The target is the ATPase component of an ABC-type sugar transport system from Caballeronia.

Target sequence: MIYVSSHRQPRDVLNCLEDKLPSVSTSKLGSASELLVGPNAWLVTLTPSQYGSTVKVQKSSEDYGGLPEPEMRFDIARCTT

Starting antibody Fv, numbered sequentially along each chain: VH: QVQLQESGPGLVKPSETLSLTCTVSGFTSSYEEVHWVRQAPGKGLEWLGVITLNGVTFYNTPFTSRLTISVDTSKNQFSLKLSSVTAADTAVYYCARELNSALAHWGQGTLVTVSS VL: EIVLTQSPDFQSVTPKEKVTITCRASQSVGSRLHWYQQKPDQSPKLLIKHASTLESGIPSRFSGSGSGTDFTLTINSLEAEDAATYYCQQSYSVRRTFGQGTKLEIK

Co-folded model of the target and the binder:
């Protein structure tokens, strides 16, 4: 599980994640956005915060040859900084 | 109109460190990513790694112990260092800017020869 | 590691003919597959991004198709200036990989 606080606004973070992450399906959950990355790989929850965004990343229990955790960490880092 | 230019010494001795600089002009975003790619004479393209303007890096697996990519945002310069070089590291080295996942802009490349 | 295998390795072609180059990925890369042209002593040049989107300034005789594991670059009505080596490249992974290249020569 990855938790990241960012000063970037939610719309900017969302646009970056949708551009950089492979096979993204986005849906709304209240004020948050949920991004499914690959078919069963990762769930990214993007939540507005007072001065930016909070990003929570959860890995599926299933394993496949998609995006490994180090690559996921890189993609999250480049979109939240 | 992004332009990239590689520079550095053309000749490096075996076991020493190869050191290159990529100067980028025409940045329009604070989220630029620069990649390094090399091509041995007569061979195909080999991806080395990527860096963001905030210094976040990811290296190709064979190079993780020898490669360092860094950035100096005050000079719009990206640096590559490859330690313990051998003749197998002789190649043209390119820097390239990522746009929409693809490598949209490339420098002209610089040949580095590893020879005694 | 995602391996990209191009076919053919080399082809000698007649001007104005249609040329097809294929790229097969060792696993699905979705549409995150790009094509580059490299002329002798030049840097690679982006032609096609995301499998089928033509990069600005590239002639419309170039087109791309495919998704998943099988991709095709097509040159309709080949011109002499198209003599070059063509590479596919995937960006599904942060670790990019290129195909081995396809060299086109003009008869």
């Amino acid at each position: 599980m990855i938790y990241v606080s960012s000063h970037r606004q939610p719309r900017d973070v969302l646009n970056c994640l949708e551009d950089k992450l492979p096979s993204v399906s986005t849906s709304k959950l209240g004020s948050a956005s949920e991004l499914l990355v690959g078919p069963n790989a990762w769930l990214v929850t993007l939540t507005p915060s007072q001065y930016g965004s909070t990003v929570k990343v959860q890995k599926s229990s299933e394993d496949y040859g998609g995006l490994p955790e180090p690559e996921m960490r890189f993609d999250i880092a480049r979109c939240t900084t | 109109q992004v332009q990239l230019q590689e520079s550095g010494p053309g000749l490096v001795k075996p076991s020493e460190t190869l050191s290159l600089t990529c100067t980028v002009s025409g940045f329009t975003s604070s989220y630029e990513e620069v990649h390094w790619v090399r091509q041995a004479p007569g061979k195909g393209l080999e991806w080395l790694g990527v860096i963001t303007l905030n210094g976040v890096t990811f290296y190709n697996t064979p190079f993780t112990s020898r490669l360092t990519i860094s950035v100096d945002t005050s000079k719009n310069q990206f640096s590559l260092k490859l330690s313990s070089v051998t003749a197998a590291d002789t190649a043209v080295y390119y820097c390239a800017r990522e746009l929409n996942s693809a490598l949209a802009h490339w420098g002209q490349g610089t040949l580095v020869t590893v020879s005694s | 590691e995602i391996v990209l295998t191009q076919s053919p390795d080399f082809q000698s072609v007649t001007p104005k003919e249609k040329v097809t180059i294929t790229c097969r990925a060792s696993q699905s890369v979705g549409s995150r597959l790009h094509w580059y042209q490299q002329k002798p002593d030049q840097s690679p040049k982006l032609l096609i991004k995301h499998a089928s989107t033509l990069e600005s300034g590239i002639p419309s005789r170039f087109s791309g198709s495919g998704s998943g594991t099988d991709f095709t670059l097509t040159i309709n009505s080949l011109e002499a200036e198209d003599a070059a080596t063509y590479y596919c490249q995937q960006s599904y992974s942060v670790r990019r990989t290129f195909g081995q290249g396809t060299k086109l020569e003009i008869k």

All structures and outcomes described here are computed predictions, and none has been checked by experiment.

## VH Asn54Ala

The first mutant carries Asn54Ala in CDR-H2, where the asparagine lies against target Thr81 and hydrogen bonds to it. The result is a predicted gain over the starting design, and this mutant becomes the reference. Alanine gives up the hydrogen bond and only grazes Thr81. That bond may have been worth less than the cost of removing water from the amide.

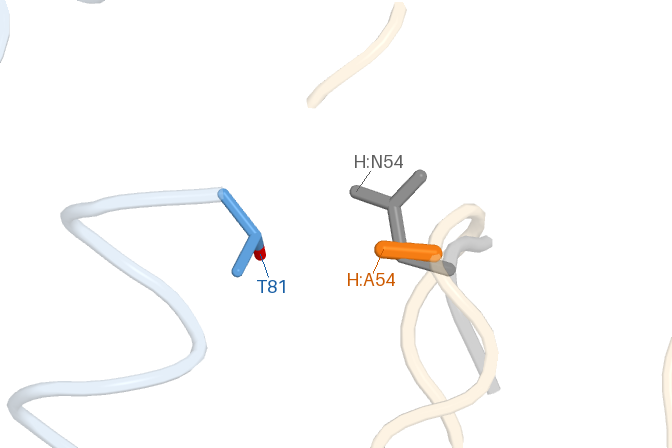
VH Asn54Ala beside target Thr81, with the old side chain in gray, the new one in orange and the target in blue. Only one of the repeated predictions is pictured each time, with dashes for its possible hydrogen bonds; the text counts only contacts that most of the models share.

## VL Tyr92Met

In CDR-L3, Tyr92Met replaces a ring that rests on target Pro22 with a flexible side chain. The prediction is essentially unchanged, so the reference keeps tyrosine. Methionine also lies against Pro22, which suggests that this contact does not require an aromatic ring.

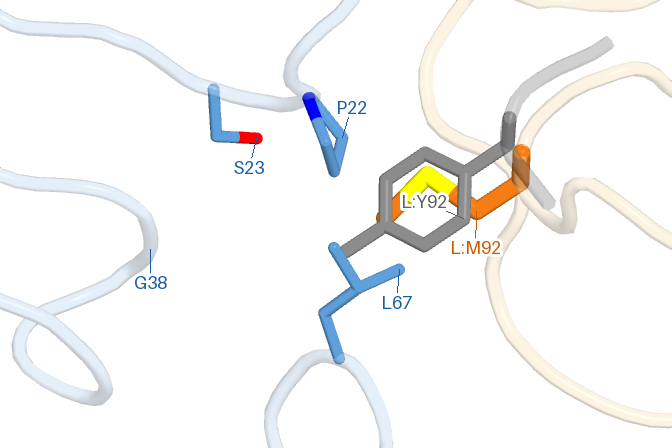
VL Tyr92Met with target Pro22, Ser23, Gly38 and Leu67.

## VH Phe58Asp

VH Phe58, in CDR-H2, covers Pro70, Glu71 and Phe74 on a target helix, and Phe58Asp exchanges it for a short acid. A large predicted loss follows, and the edit is dropped. Aspartate reaches only Phe74, and VH Thr52 loses its own contact with that residue. The likely cost is a stripped nonpolar patch, perhaps compounded by a negative charge near Glu71.

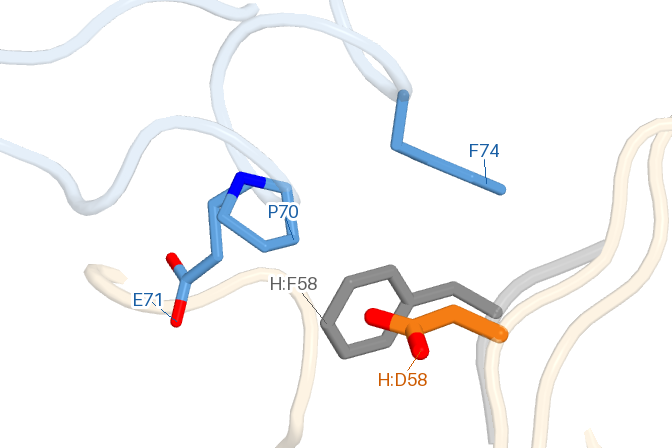
VH Phe58Asp with target Pro70, Glu71 and Phe74.

## VL Tyr92Ile

Tyr92Ile puts a branched aliphatic side chain where the VL tyrosine meets target Pro22. This mutant comes out about level with the reference and is not kept. Isoleucine preserves the contact, as methionine does, so the proline seems to accept nonpolar partners of quite different shapes.

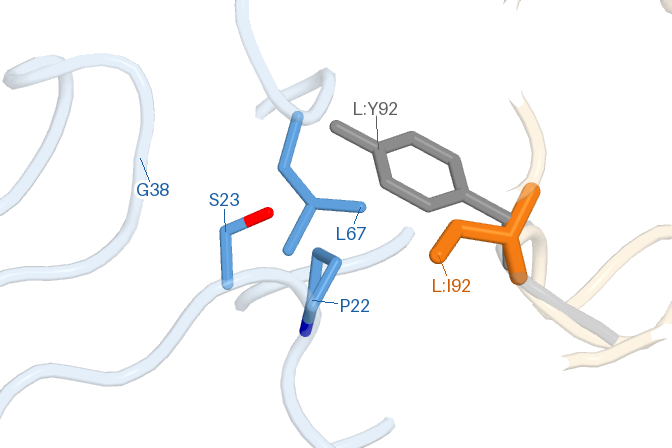
VL Tyr92Ile with target Pro22, Ser23, Gly38 and Leu67.

## VH Glu33Val

In the reference, Glu33 of CDR-H1 forms a salt bridge with target Lys20. Glu33Val removes its charge. The outcome is a predicted loss, and glutamate stays. Valine leans on target Arg78, while VH Ser101 picks up a hydrogen bond to Lys20. These neutral contacts apparently cannot replace an acid facing a basic patch.

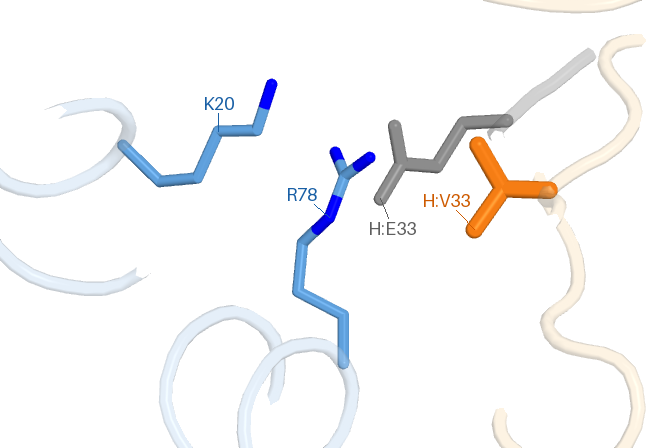
VH Glu33Val with target Lys20 and Arg78.

## VH Phe58Tyr

Phe58Tyr adds a hydroxyl to the VH ring that sits on target Pro70, Glu71 and Phe74. Neither a gain nor a loss is predicted, and the reference stands. Tyrosine touches the same residues, consistent with the ring doing the work and the hydroxyl being merely tolerated.

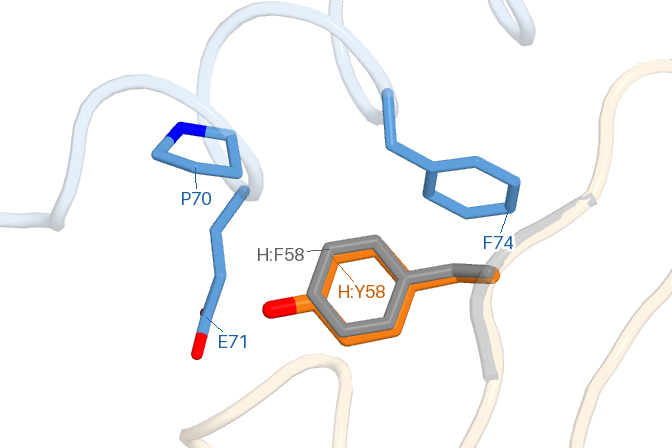
VH Phe58Tyr with target Pro70, Glu71 and Phe74.

## VH Asn100His

Asn100His enlarges a CDR-H3 residue that only brushes target Asp19. The prediction hardly moves, so asparagine is retained. Histidine settles against Asp19 and hydrogen bonds to it. A new polar contact can be an even trade for bonds to water, which may be why it brings no clear benefit.

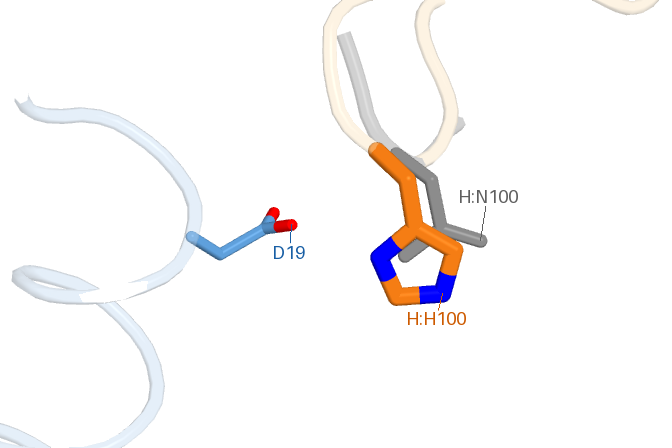
VH Asn100His beside target Asp19.

## VH Asn100Ser

Asn100Ser shortens the same VH residue at the fringe of target Asp19. It too is predicted to be neutral and is left out. Serine makes only glancing contact. With larger and smaller polar residues faring alike, this position probably contributes little.

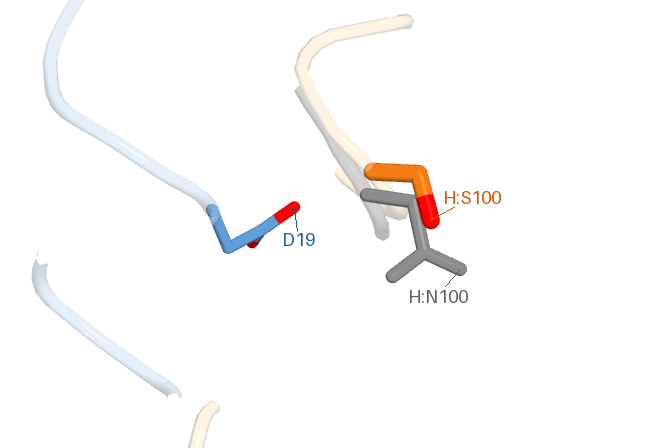
VH Asn100Ser beside target Asp19.

## VH Tyr31Trp

Tyr31 in CDR-H1 lies against target Arg8, and Tyr31Trp gives it a larger ring system. The mutant roughly matches the reference, which remains in place. Tryptophan scarcely reaches Arg8. Aromatic rings often pair well with arginine, but loosening this pair without a predicted penalty suggests that it is a minor one.

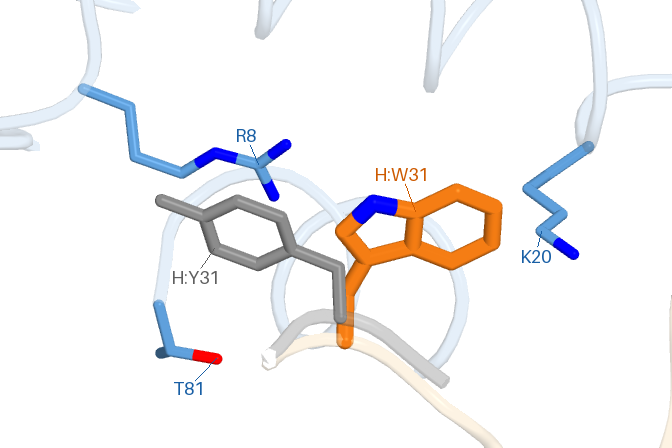
VH Tyr31Trp with target Arg8, Lys20 and Thr81.

## VH Val50Ala

Val50Ala trims a CDR-H2 side chain that presses against target Phe74. The predicted loss is large, and valine is kept. Alanine is almost out of reach of the ring. The missing methyl groups probably leave a gap in the hydrophobic cluster around Phe74, where close fit appears to matter greatly.

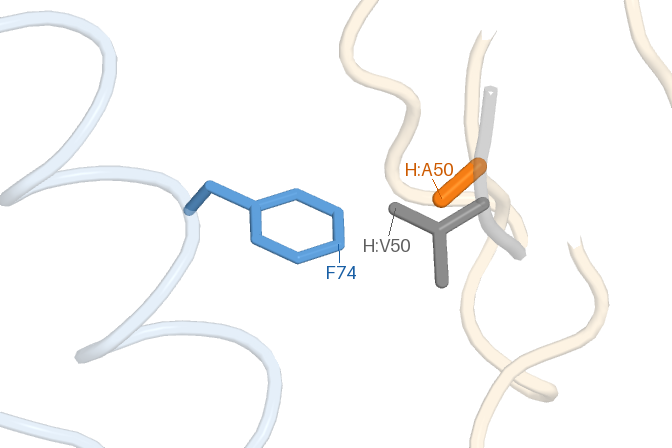
VH Val50Ala beside target Phe74.

## VH Phe58Ile

With Phe58Ile, the VH ring spanning target Pro70, Glu71 and Phe74 becomes a branched hydrocarbon. This brings a large predicted loss and is not carried forward. Isoleucine still meets Pro70 and Phe74 but misses Glu71, while VH Glu33 gains contact with target Arg78. Taken with the aspartate and tyrosine mutants, this implies that position 58 needs the reach and flat face of a ring, beyond hydrophobicity alone.

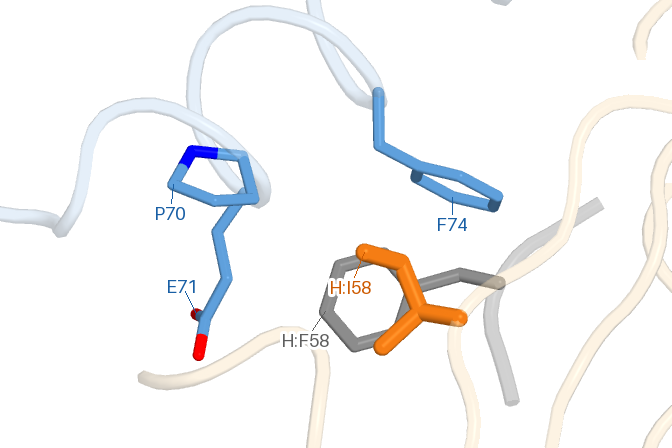
VH Phe58Ile with target Pro70, Glu71 and Phe74.

## VH Glu33Lys

Glu33Lys reverses the charge of the VH residue paired with target Lys20. The mutant suffers a large predicted loss and is set aside. It cannot be placed reliably on the target, so its contacts are unknown. Repulsion from target Lys20 and Arg78 would plausibly explain why lysine costs more than neutral valine.

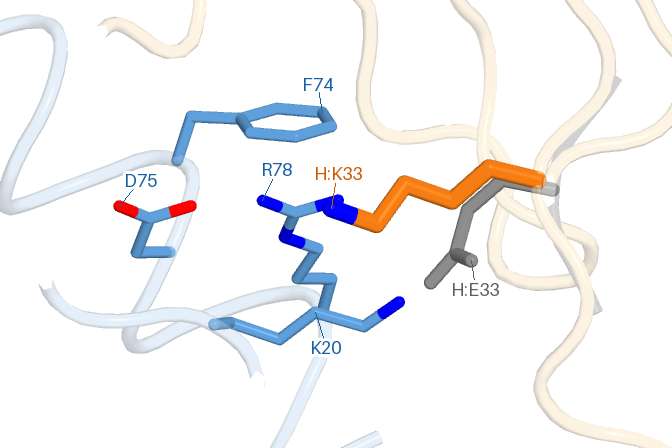
VH Glu33Lys laid onto the reference pose, with target Lys20, Phe74, Asp75 and Arg78.

## VH Ala102Ile

Ala102Ile adds bulk at a CDR-H3 position that has no consistent contact with the target. A predicted gain makes this mutant the new reference. Isoleucine likewise finds no lasting target partner, and VL Arg32 loses its hydrogen bond to the backbone of target Lys20. The contacts do not explain the gain; better support for the loop is only a possibility.

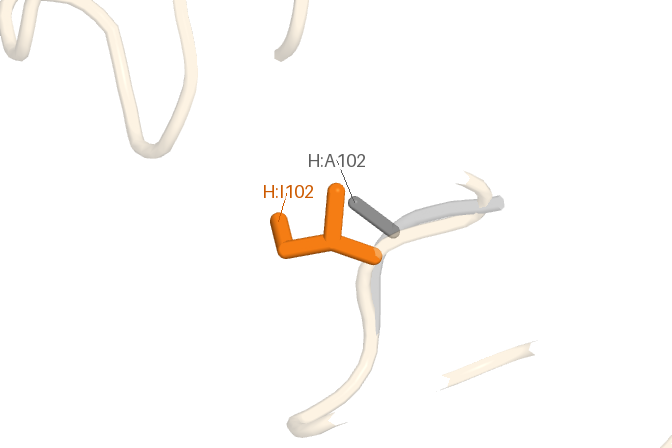
VH Ala102Ile, with no target residue near enough to be drawn.

## VH Val56Ile

Val56 of CDR-H2 touches target Phe74 and Ala77, and Val56Ile extends it by one carbon. No appreciable change is predicted, so valine remains. Isoleucine holds those contacts and also reaches target Thr81. There appears to be room at this edge of the hydrophobic patch, but little reward for filling it.

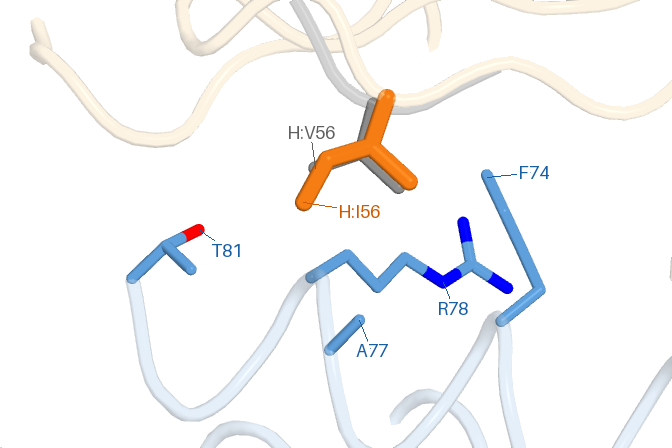
VH Val56Ile with target Phe74, Ala77, Arg78 and Thr81.

## VH Ala104Asp

Ala104Asp introduces an acid into CDR-H3, replacing an alanine with no persistent target contact. It yields a predicted gain and joins the reference.

The aspartate makes no stable target contact either, but the interface shifts elsewhere. VL Arg32 gains hydrogen bonds to the backbone of target Glu18 and Lys20, and VL Tyr92 bonds to target Ser23. Meanwhile, VH Glu33 loses its salt bridge with Lys20, and VH Ser101 loses its bond to the backbone of target Asp19. An indirect effect on loop position seems plausible, though these mixed changes point to no single cause.

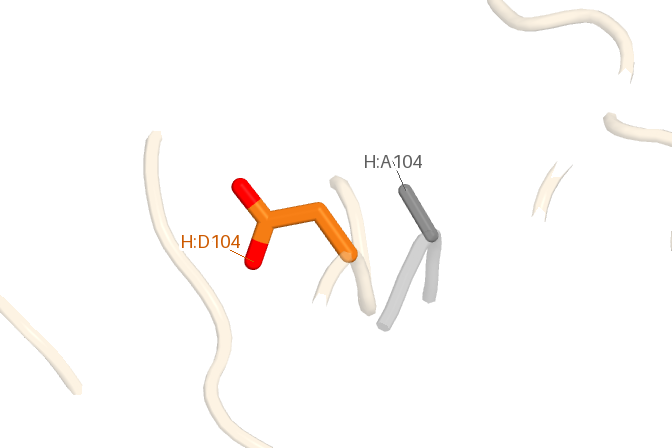
VH Ala104Asp, with no target residue near enough to be drawn.

## VH Phe58Tyr with the edited CDR-H3

Phe58Tyr now appears alongside VH Ile102 and Asp104, in a reference whose phenylalanine still covers target Pro70, Glu71 and Phe74. The prediction is again about even, and phenylalanine stays. Tyrosine keeps the same partners, so the rings seem interchangeable in both backgrounds.

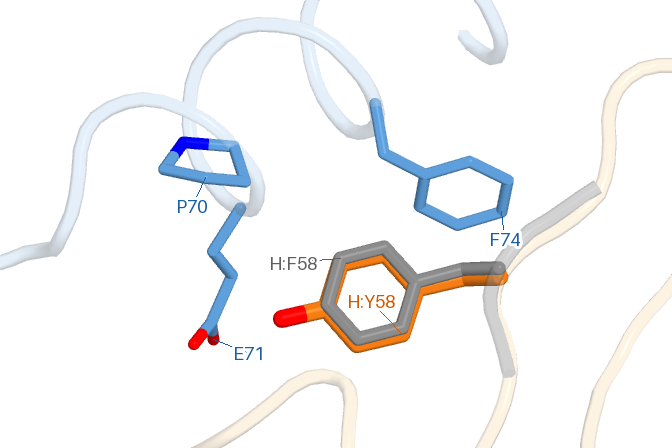
VH Phe58Tyr with target Pro70, Glu71 and Phe74.

## The resulting design and the target's preferences

The best design in the series combines VH Asn54Ala, Ala102Ile and Ala104Asp, for a large predicted gain over the start.

Its sequence: VH: QVQLQESGPGLVKPSETLSLTCTVSGFTSSYEEVHWVRQAPGKGLEWLGVITLAGVTFYNTPFTSRLTISVDTSKNQFSLKLSSVTAADTAVYYCARELNSILDHWGQGTLVTVSS VL: EIVLTQSPDFQSVTPKEKVTITCRASQSVGSRLHWYQQKPDQSPKLLIKHASTLESGIPSRFSGSGSGTDFTLTINSLEAEDAATYYCQQSYSVRRTFGQGTKLEIK

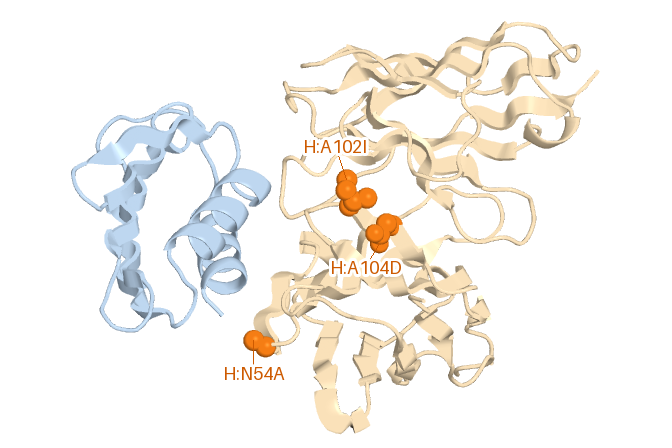
The whole final complex, with the target in pale blue, the binder in pale orange and side chains that differ from the start as orange spheres.

The predictions favor a close hydrophobic fit around target Phe74 and its helical neighbors Pro70 and Glu71. That means phenylalanine or tyrosine at VH 58 and the bulk of valine at VH 50, with either valine or isoleucine at VH 56. They also favor an acid at VH 33, facing target Lys20 and Arg78. In the final model, VH Glu33 pairs with Arg78 and VH Glu98 with both basic residues.

On the VL side, Arg32 hydrogen bonds to the target backbone from Glu18 to Leu21, while Ser93 and the backbone of Val94 bond to target Glu71. These VL positions, like VH Glu98, are never varied, so their importance is inferred from structure alone.

Alanine is favored over asparagine at VH 54, and isoleucine at VH 102 and aspartate at VH 104 help without any stable target contact of their own. VH 31, VH 100 and VL 92 tolerate the substitutions tried, and an added contact alone is no assurance of higher predicted affinity. The predictions argue against removing the ring at VH 58, shrinking VH 50, and neutralizing or, above all, reversing the charge at VH 33.